# Side-chain swaps in a nanobody against a bacterial HPt domain

The starting design is a nanobody (VHH) of 112 residues that sits against a helical surface of its target, a bacterial HPt domain-containing protein. All structures here are computer models, and every effect on binding is predicted from them rather than measured.

Target sequence: MNFKELAENLYLDEDEYLELLVLFLETGTADLKKCLAAITAGDAEQAARAIHTFKGSSGNMGLTELYEGAIAAEKDIKNSRLEQGAQKIQPMLEKMDALDALVKAKNSGPSA

Starting nanobody: EVQLVESGGGLVQAGGSLRLSCVASGILSNKNLMAWYRQPPGNERDWVATIYGDSGFYADSVKGRFTVSRDNAKNTLYLQMNSLEPEDTATYYCWDFIRKIWGQGTLVTVSS

Folding the sequences together gives this model.
């Protein structure tokens, strides 16, 4: 993951991008978890709203894999394939966790 | 093959508390999407709570009274039920959404 390149594609400094990314990791992870909970509740409308929000925010961050995953999961949810949607959301949560770990390692990395 | 076994149900007075347990015969991890459902007598099974990682989500009817948690070292999912009401009377089931496995259920009866 090249944060400098991602920032440049959005006309941002790397530090500016990382600040937005920290916020996105928190709110986006919450949105994906809300989507899974809505799926388990059988609430397709709430699930669709949650994934739609995540799709928008991931797209705004230039995170193409997450954005495309959100499109696919949203399609499943809107076509009443809730289990398939959930199966697509779980890898996105793993990617969010991995990205969060990279950001935390950068902030606490070997300064020595 | 993974099995889920619920326990901890029983008869309780209104206003009382119970803690339900759901023991899995296989390994539980933070990646397991787990939920509690309940089936009131003569009614359909209703969603109660969902847990993913350490994040719990709740039906409006139980929010603030019930807490879902897990202990992965014990392969156990918990539902702490406080301020119980007669309307909480139901058979409670745990569900592993990924493995598509239900438990056998544990009966909770709340008397007025």
């Amino acid at each position: 993951m090249n944060f400098k390149e991602l920032a440049e594609n959005l006309y941002l400094d790397e530090d500016e991008y990382l600040e937005l990314l920290v916020l996105f990791l928190e709110t986006g992870t919450a949105d994906l978890k809300k989507c899974l909970a809505a799926i388990t509740a059988g609430d397709a409308e709430q699930a669709a709203r949650a994934i739609h929000t995540f799709k928008g925010s991931s797209g705004n961050m230039g995170l193409t894999e997450l954005y495309e995953g959100a499109i696919a999961a949203e399609k499943d949810i809107k076509n009443s394939r809730l289990e398939q949607g959930a199966q697509k959301i779980q890898p996105m949560l793993e990617k969010m966790d991995a990205l969060d770990a990279l950001v935390k390692a950068k902030n606490s990395g070997p300064s020595a | 093959e993974v099995q889920l076994v619920e326990s901890g149900g029983g008869l309780v007075q209104a206003g009382g508390s119970l803690r339900l347990s759901c023991v899995a015969s296989g390994i539980l991890s933070n990646k397991n999407l787990m939920a509690w459902y309940r089936q009131p007598p003569g009614n359909e099974r209703d969603w109660v709570a969902t847990i993913y990682g350490d994040s719990g989500f709740y039906a409006d009817s139980v929010k603030g009274r019930f807490t879902v948690s897990r202990d992965n070292a014990k392969n156990t999912l918990y539902l702490q039920m406080n301020s119980l009401e007669p309307e909480d009377t139901a058979t409670y089931y745990c569900w592993d959404f990924i493995r598509k496995i239900w438990g056998q259920g544990t009966l909770v009866t709340v008397s007025s």

Numbering runs sequentially along each chain, not by an antibody scheme.

Target T40 lies at the heart of the site, touching binder L33, W47, T50 and F97. It hydrogen-bonds to binder T50 and, through its backbone, to Y37 of the binder's framework. In CDR2, binder Y52, S55 and F57 gather around target K33. Salt bridges join binder K31 to target E94 and binder K100 to target E83.

Each mutant is made from, and compared with, the best design so far, called the parent.

## F97Y

Q: Binder F97, in CDR3, rests against target I39, T40, E83 and A86. What does adding a hydroxyl to its ring do?

A: The swap is predicted to improve binding, and the mutant becomes the parent. Tyrosine keeps the ring and the same neighbours, so the contacts do not explain the gain.

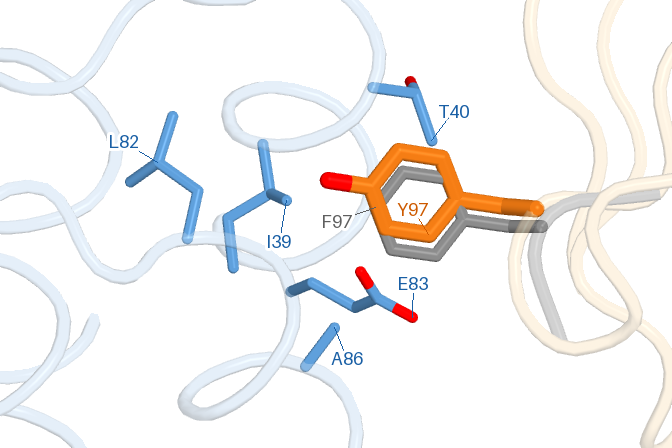
F97Y near target I39, T40, E83 and A86, with the old side chain gray, the new one orange and target residues blue. Throughout, dashed lines are the polar contacts of just the one model drawn; the discussion ignores those that don't recur across predictions.

## F57W/Y97F/I98N

Q: Binder F57 lies on target K33, K34 and A37, Y97 fills the site just described, and I98 touches target Q90. What follows from enlarging the first, reverting the second and making the third polar?

A: This mutant outperforms the parent in silico and replaces it. Binder N98 hydrogen-bonds to target Q90, and F97 keeps tyrosine's contacts. Binder W57 touches target K33 and A37 but not K34, and binder S55 loses its hydrogen bond to target K33. The new amide pairing may outweigh these losses, though this mutant alone cannot apportion credit.

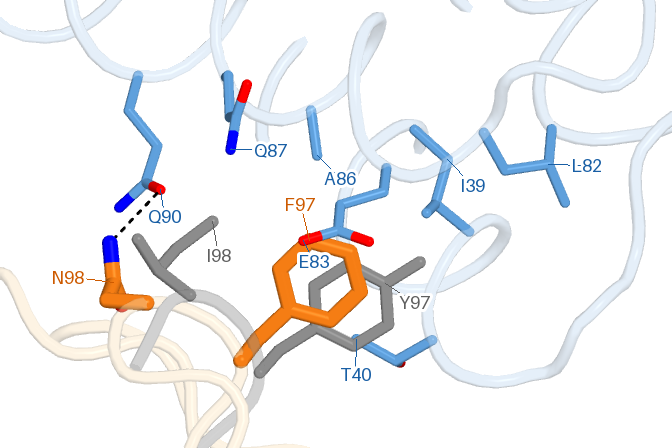
Y97F and I98N with target I39, T40, E83, A86 and Q90.

## N98S

Q: Binder N98, in CDR3, hydrogen-bonds to target Q90. How does serine fare there?

A: Computed binding goes down. Serine only grazes Q90, probably because it is too short to make the same bond.

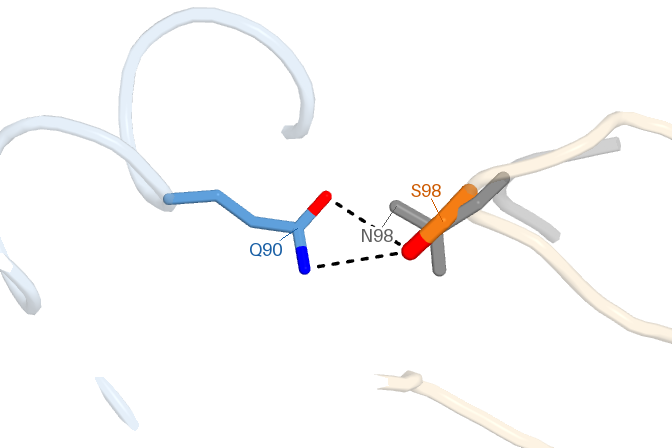
N98S beside target Q90.

## N98D

Q: What if binder N98, the partner of target Q90, keeps its shape but takes on a negative charge?

A: The mutant is predicted to bind more weakly. Aspartate still hydrogen-bonds to Q90, so the contacts give no clear reason. One possibility is the cost of partly shielding a charge from water with no positive partner.

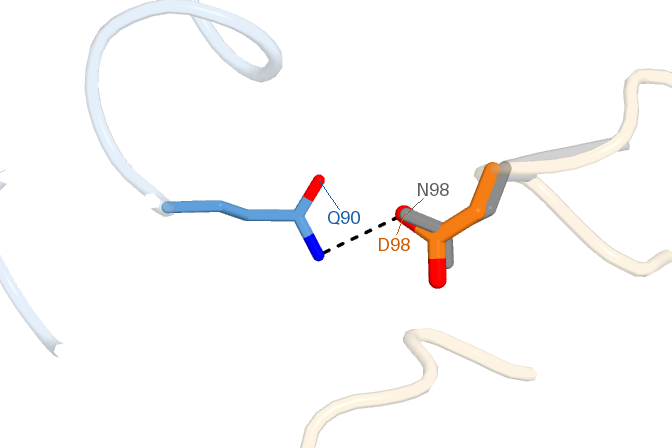
N98D beside target Q90.

## L33V/Y52D/K100Y

Q: Binder L33, in CDR1, touches target L36 and T40. Binder Y52 spans target K33, L36, Q90 and L93, and binder K100 pairs with target E83. How do valine, aspartate and tyrosine serve in their places?

A: They are predicted to impair binding severely, and the nanobody can no longer be placed reliably. Lost nonpolar cover over target L36 and a lost salt bridge could both contribute.

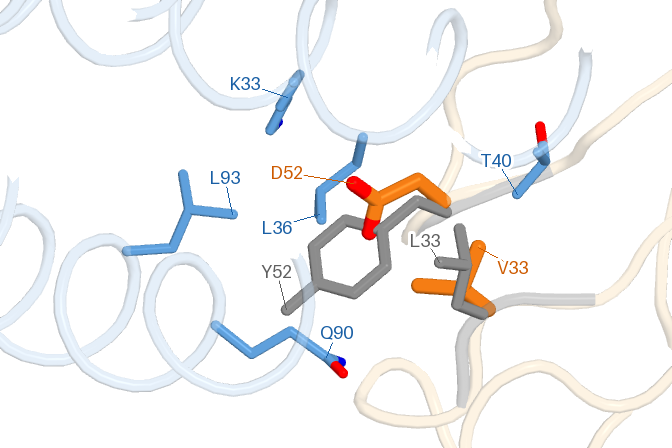
Y52D and L33V laid onto the parent's pose, with target K33, L36, T40, Q90 and L93.

## Y52I/W57M/K100V

Q: Binder Y52 covers the patch around target L36 and L93, W57 meets target K33 and A37, and K100 bridges to target E83. What happens when all three become nonpolar chains without rings?

A: Computed binding drops sharply, and the modelled complex is too uncertain to show contacts. Hydrophobicity alone seems unable to replace two broad rings and a charge, although the swaps cannot be judged separately.

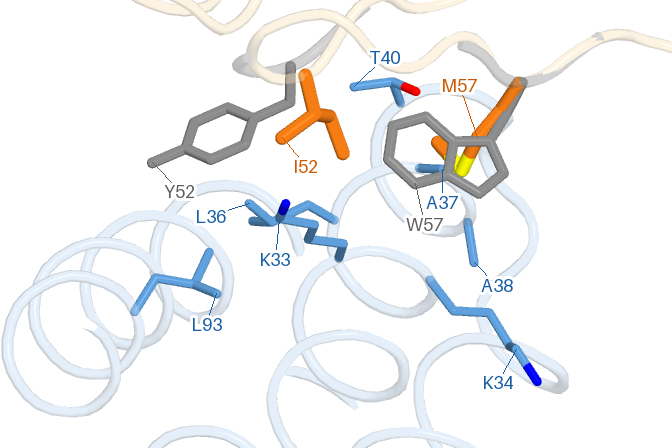
Y52I and W57M laid onto the parent's pose, with target K33, K34, L36, A37 and L93.

## K100L

Q: Binder K100, in CDR3, both leans on target E83 and forms a salt bridge with it. What does leucine do here?

A: It underperforms in silico. Leucine still touches E83 but cannot pair with its carboxylate, which suggests that lysine's charge matters.

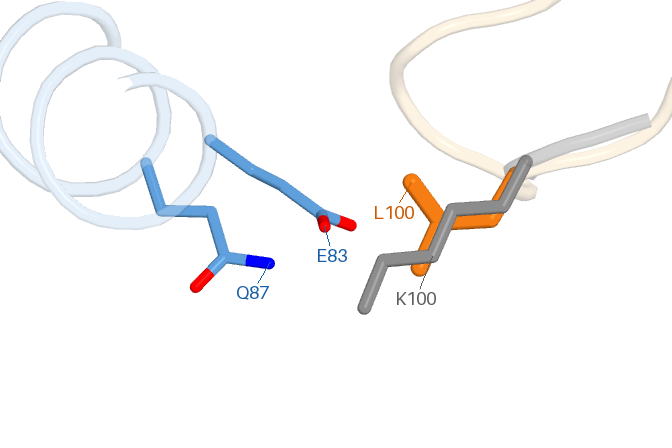
K100L with target E83 and Q87.

## S55T

Q: In this parent, binder S55 only brushes target K33. What does threonine's extra methyl group change?

A: The swap is predicted to impair binding. Threonine makes no lasting contact with the target. So little contact is lost that the cause is unclear, though a branched side chain may suit this part of CDR2 less well.

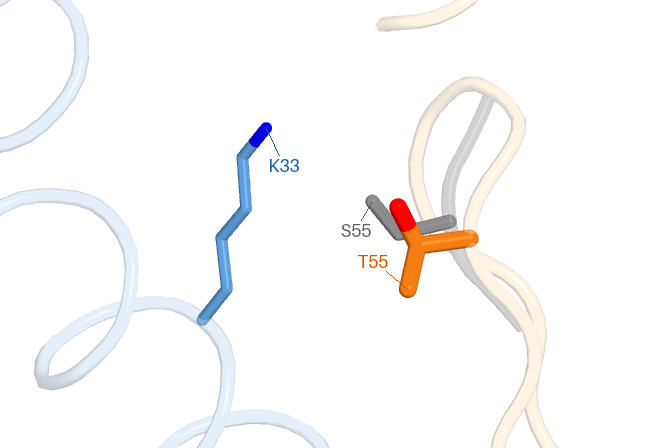
S55T beside target K33.

## N98G

Q: Binder N98 still holds its hydrogen bond to target Q90. What comes of removing the side chain altogether?

A: Predicted binding becomes much weaker. Glycine does not engage the target consistently, and its flexibility may also loosen CDR3 next to binder F97.

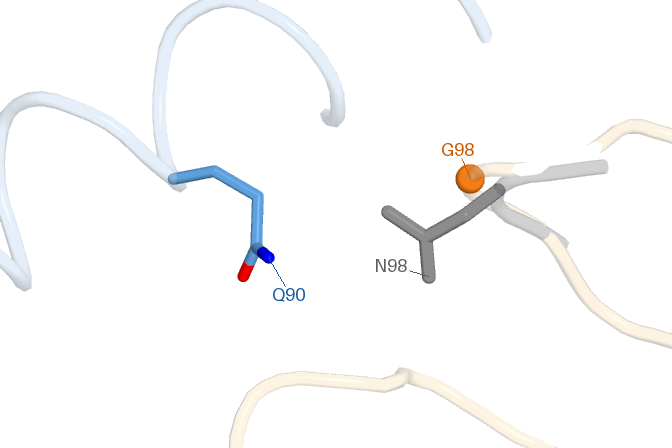
N98G beside target Q90.

## K31H/L33F/S55G

Q: In CDR1, binder K31 has a backbone hydrogen bond to target Q90 and a salt bridge to E94, while binder L33 sits on target L36 and T40. Binder S55 skims target K33. How do two rings and a glycine compare?

A: The mutant underperforms badly in silico, with no dependable placement on the target. Phenylalanine may crowd the centre of the site, and mostly neutral histidine may give up the salt bridge, but none of these swaps is tested alone.

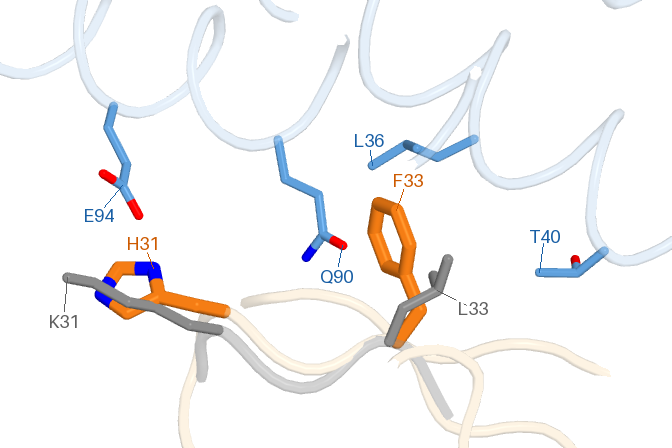
L33F and K31H laid onto the parent's pose, with target L36, T40, Q90 and E94.

## W57D

Q: Binder W57 lies against target K33 and A37. What does an acid do this close to a lysine?

A: Computed binding goes down steeply, and no trustworthy arrangement emerges. The position probably needs a broad nonpolar face to cover the alanine and the lysine's hydrocarbon stem, which aspartate cannot supply.

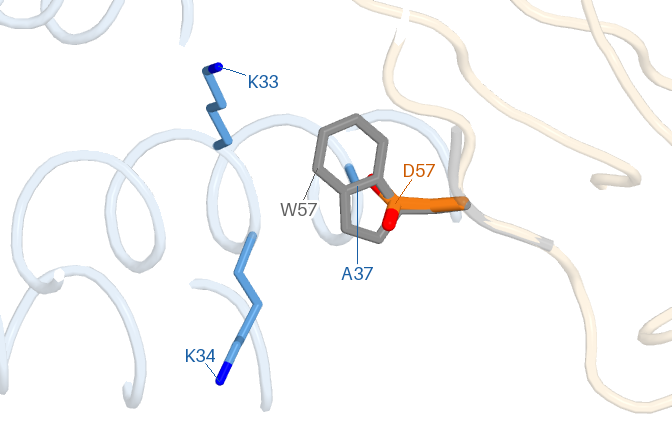
W57D laid onto the parent's pose, with target K33, K34 and A37.

## N98L

Q: What if the amide of binder N98, bonded to target Q90, gives way to a similarly sized hydrocarbon?

A: The mutant is predicted to bind far more weakly. Leucine touches only Q90, so it apparently gives up the hydrogen bond without gaining other surface in return.

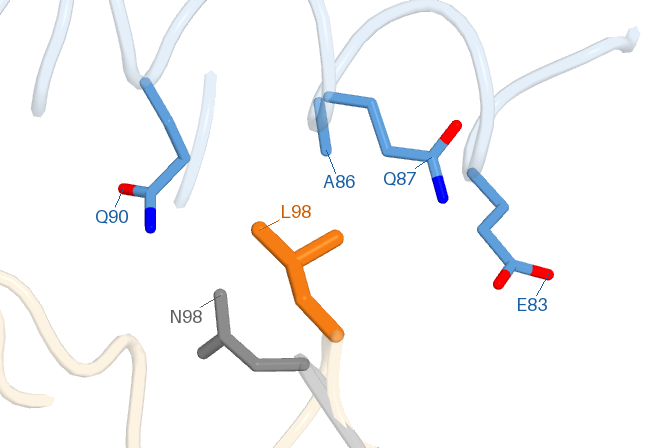
N98L with target E83, A86, Q87 and Q90.

## W57F

Q: The parent is still the starting design plus F57W/I98N, with binder W57 on target K33 and A37. What does returning to phenylalanine do?

A: Computed binding goes up, making this the new parent. Binder F57 regains target K34, and binder S55 again hydrogen-bonds to target K33, so the smaller ring seems to seat CDR2 better. Only I98N now separates the parent from the start, which identifies that swap as a predicted gain in itself.

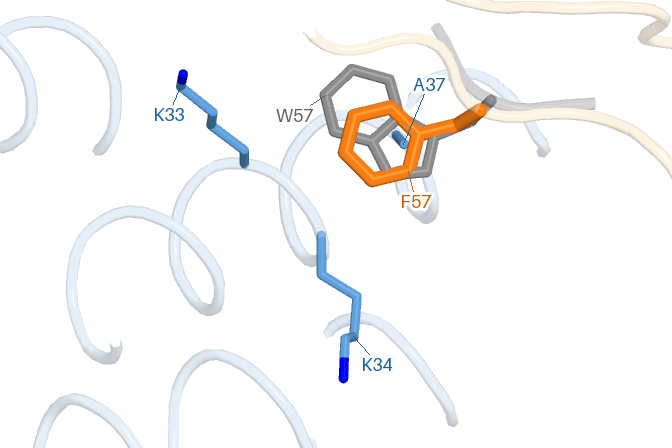
W57F with target K33, K34 and A37.

## S55D

Q: Binder S55 now hydrogen-bonds to target K33. How does a negative charge compare?

A: Predicted binding is about the same, and the parent stays. Aspartate rests against K33 and forms a salt bridge, whose benefit may be cancelled by the cost of drawing both charges out of water.

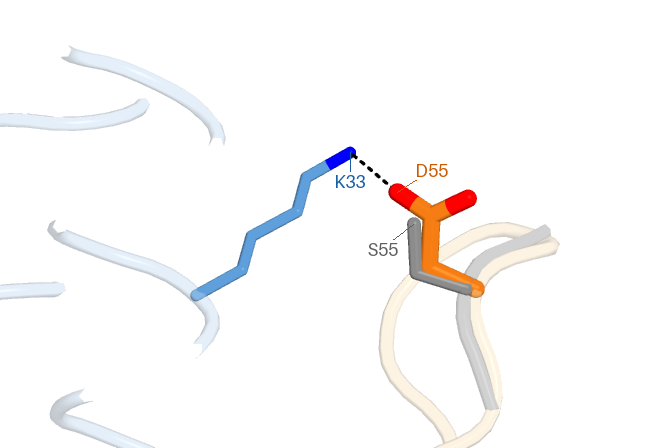
S55D beside target K33.

## T50S/Y52E/F97P

Q: Binder T50 touches target A37 and hydrogen-bonds to T40. Binder Y52 covers target K33, L36 and L93, and binder F97 meets target I39, E83 and A86. What do serine, glutamate and proline bring?

A: They are predicted to impair binding greatly, leaving the nanobody's position unresolved. Two rings vanish, a charge arrives near the target's leucines, and proline constrains CDR3. Any of these could be responsible.

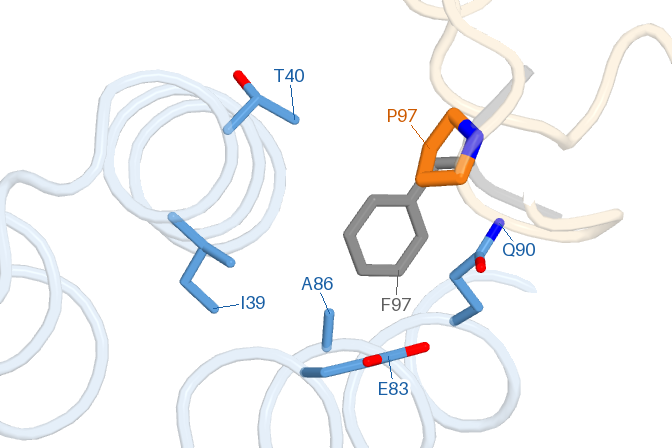
F97P laid onto the parent's pose, with target I39, T40, E83, A86 and Q90.

## N30D/S55D/N98F

Q: Binder N30, in CDR1, has no regular partner on the target, while S55 and N98 hydrogen-bond to target K33 and Q90, respectively. What results from two aspartates and a phenylalanine?

A: The mutant is predicted to bind more tightly, and all three swaps are kept. Binder D30 makes no persistent contact, D55 forms a salt bridge with target K33, and F98 spreads across target A86, Q87 and Q90.

That wider reach may repay the lost hydrogen bond where leucine does not. Since S55D alone changes little, N98F is a plausible source of the gain, but an effect of N30D or of the combination cannot be excluded.

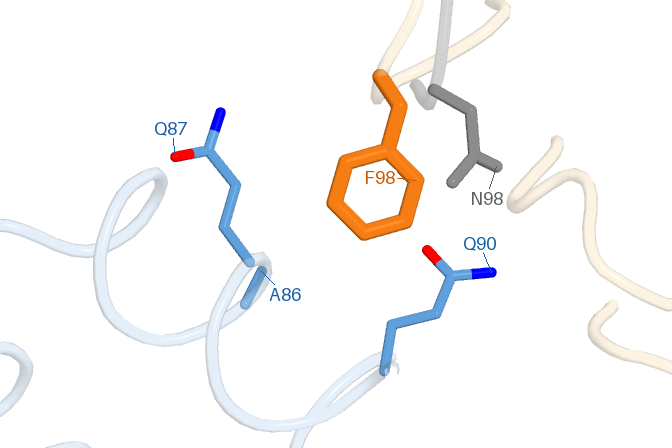
N98F with target A86, Q87 and Q90.

## N30D/S55D/I98F and what the target wants

The best design overall carries these three swaps relative to the start. It far outperforms the starting nanobody in silico, and its interface is modelled with confidence.

Final nanobody: EVQLVESGGGLVQAGGSLRLSCVASGILSDKNLMAWYRQPPGNERDWVATIYGDDGFYADSVKGRFTVSRDNAKNTLYLQMNSLEPEDTATYYCWDFFRKIWGQGTLVTVSS

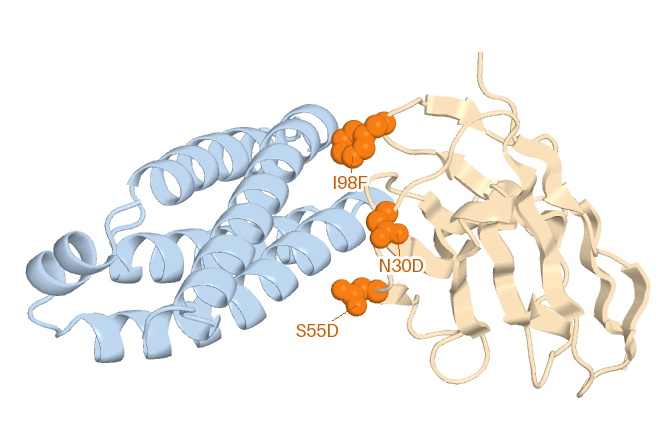
The whole final complex, with the target pale blue, the binder pale orange and the side chains changed by N30D/S55D/I98F as orange spheres.

The predictions favor a binder that surrounds target T40, with hydrogen bonds from binder Y37 and T50 and nonpolar contact from L33, while binder W47 covers neighbouring target A41. Around this centre they favor aromatic rings: binder Y52 over target L36 and L93, phenylalanine rather than tryptophan at 57, and phenylalanine or tyrosine at 97. Tyrosine comes out ahead in the only direct comparison at 97, but is untested in the final design.

At binder 98, the favored designs have either asparagine bonded to target Q90 or phenylalanine reaching along the helix. Lysine at binder 100 suits target E83, whereas serine and aspartate serve about equally at binder 55. Binder K31 keeps its backbone bond to target Q90, though its salt bridge is absent from the final model.

The predictions disfavor glycine, leucine, serine or aspartate at binder 98, aspartate at 57, threonine at 55 and leucine at 100. They also disfavor every combination tried that replaces binder L33 or Y52, although neither position is changed on its own.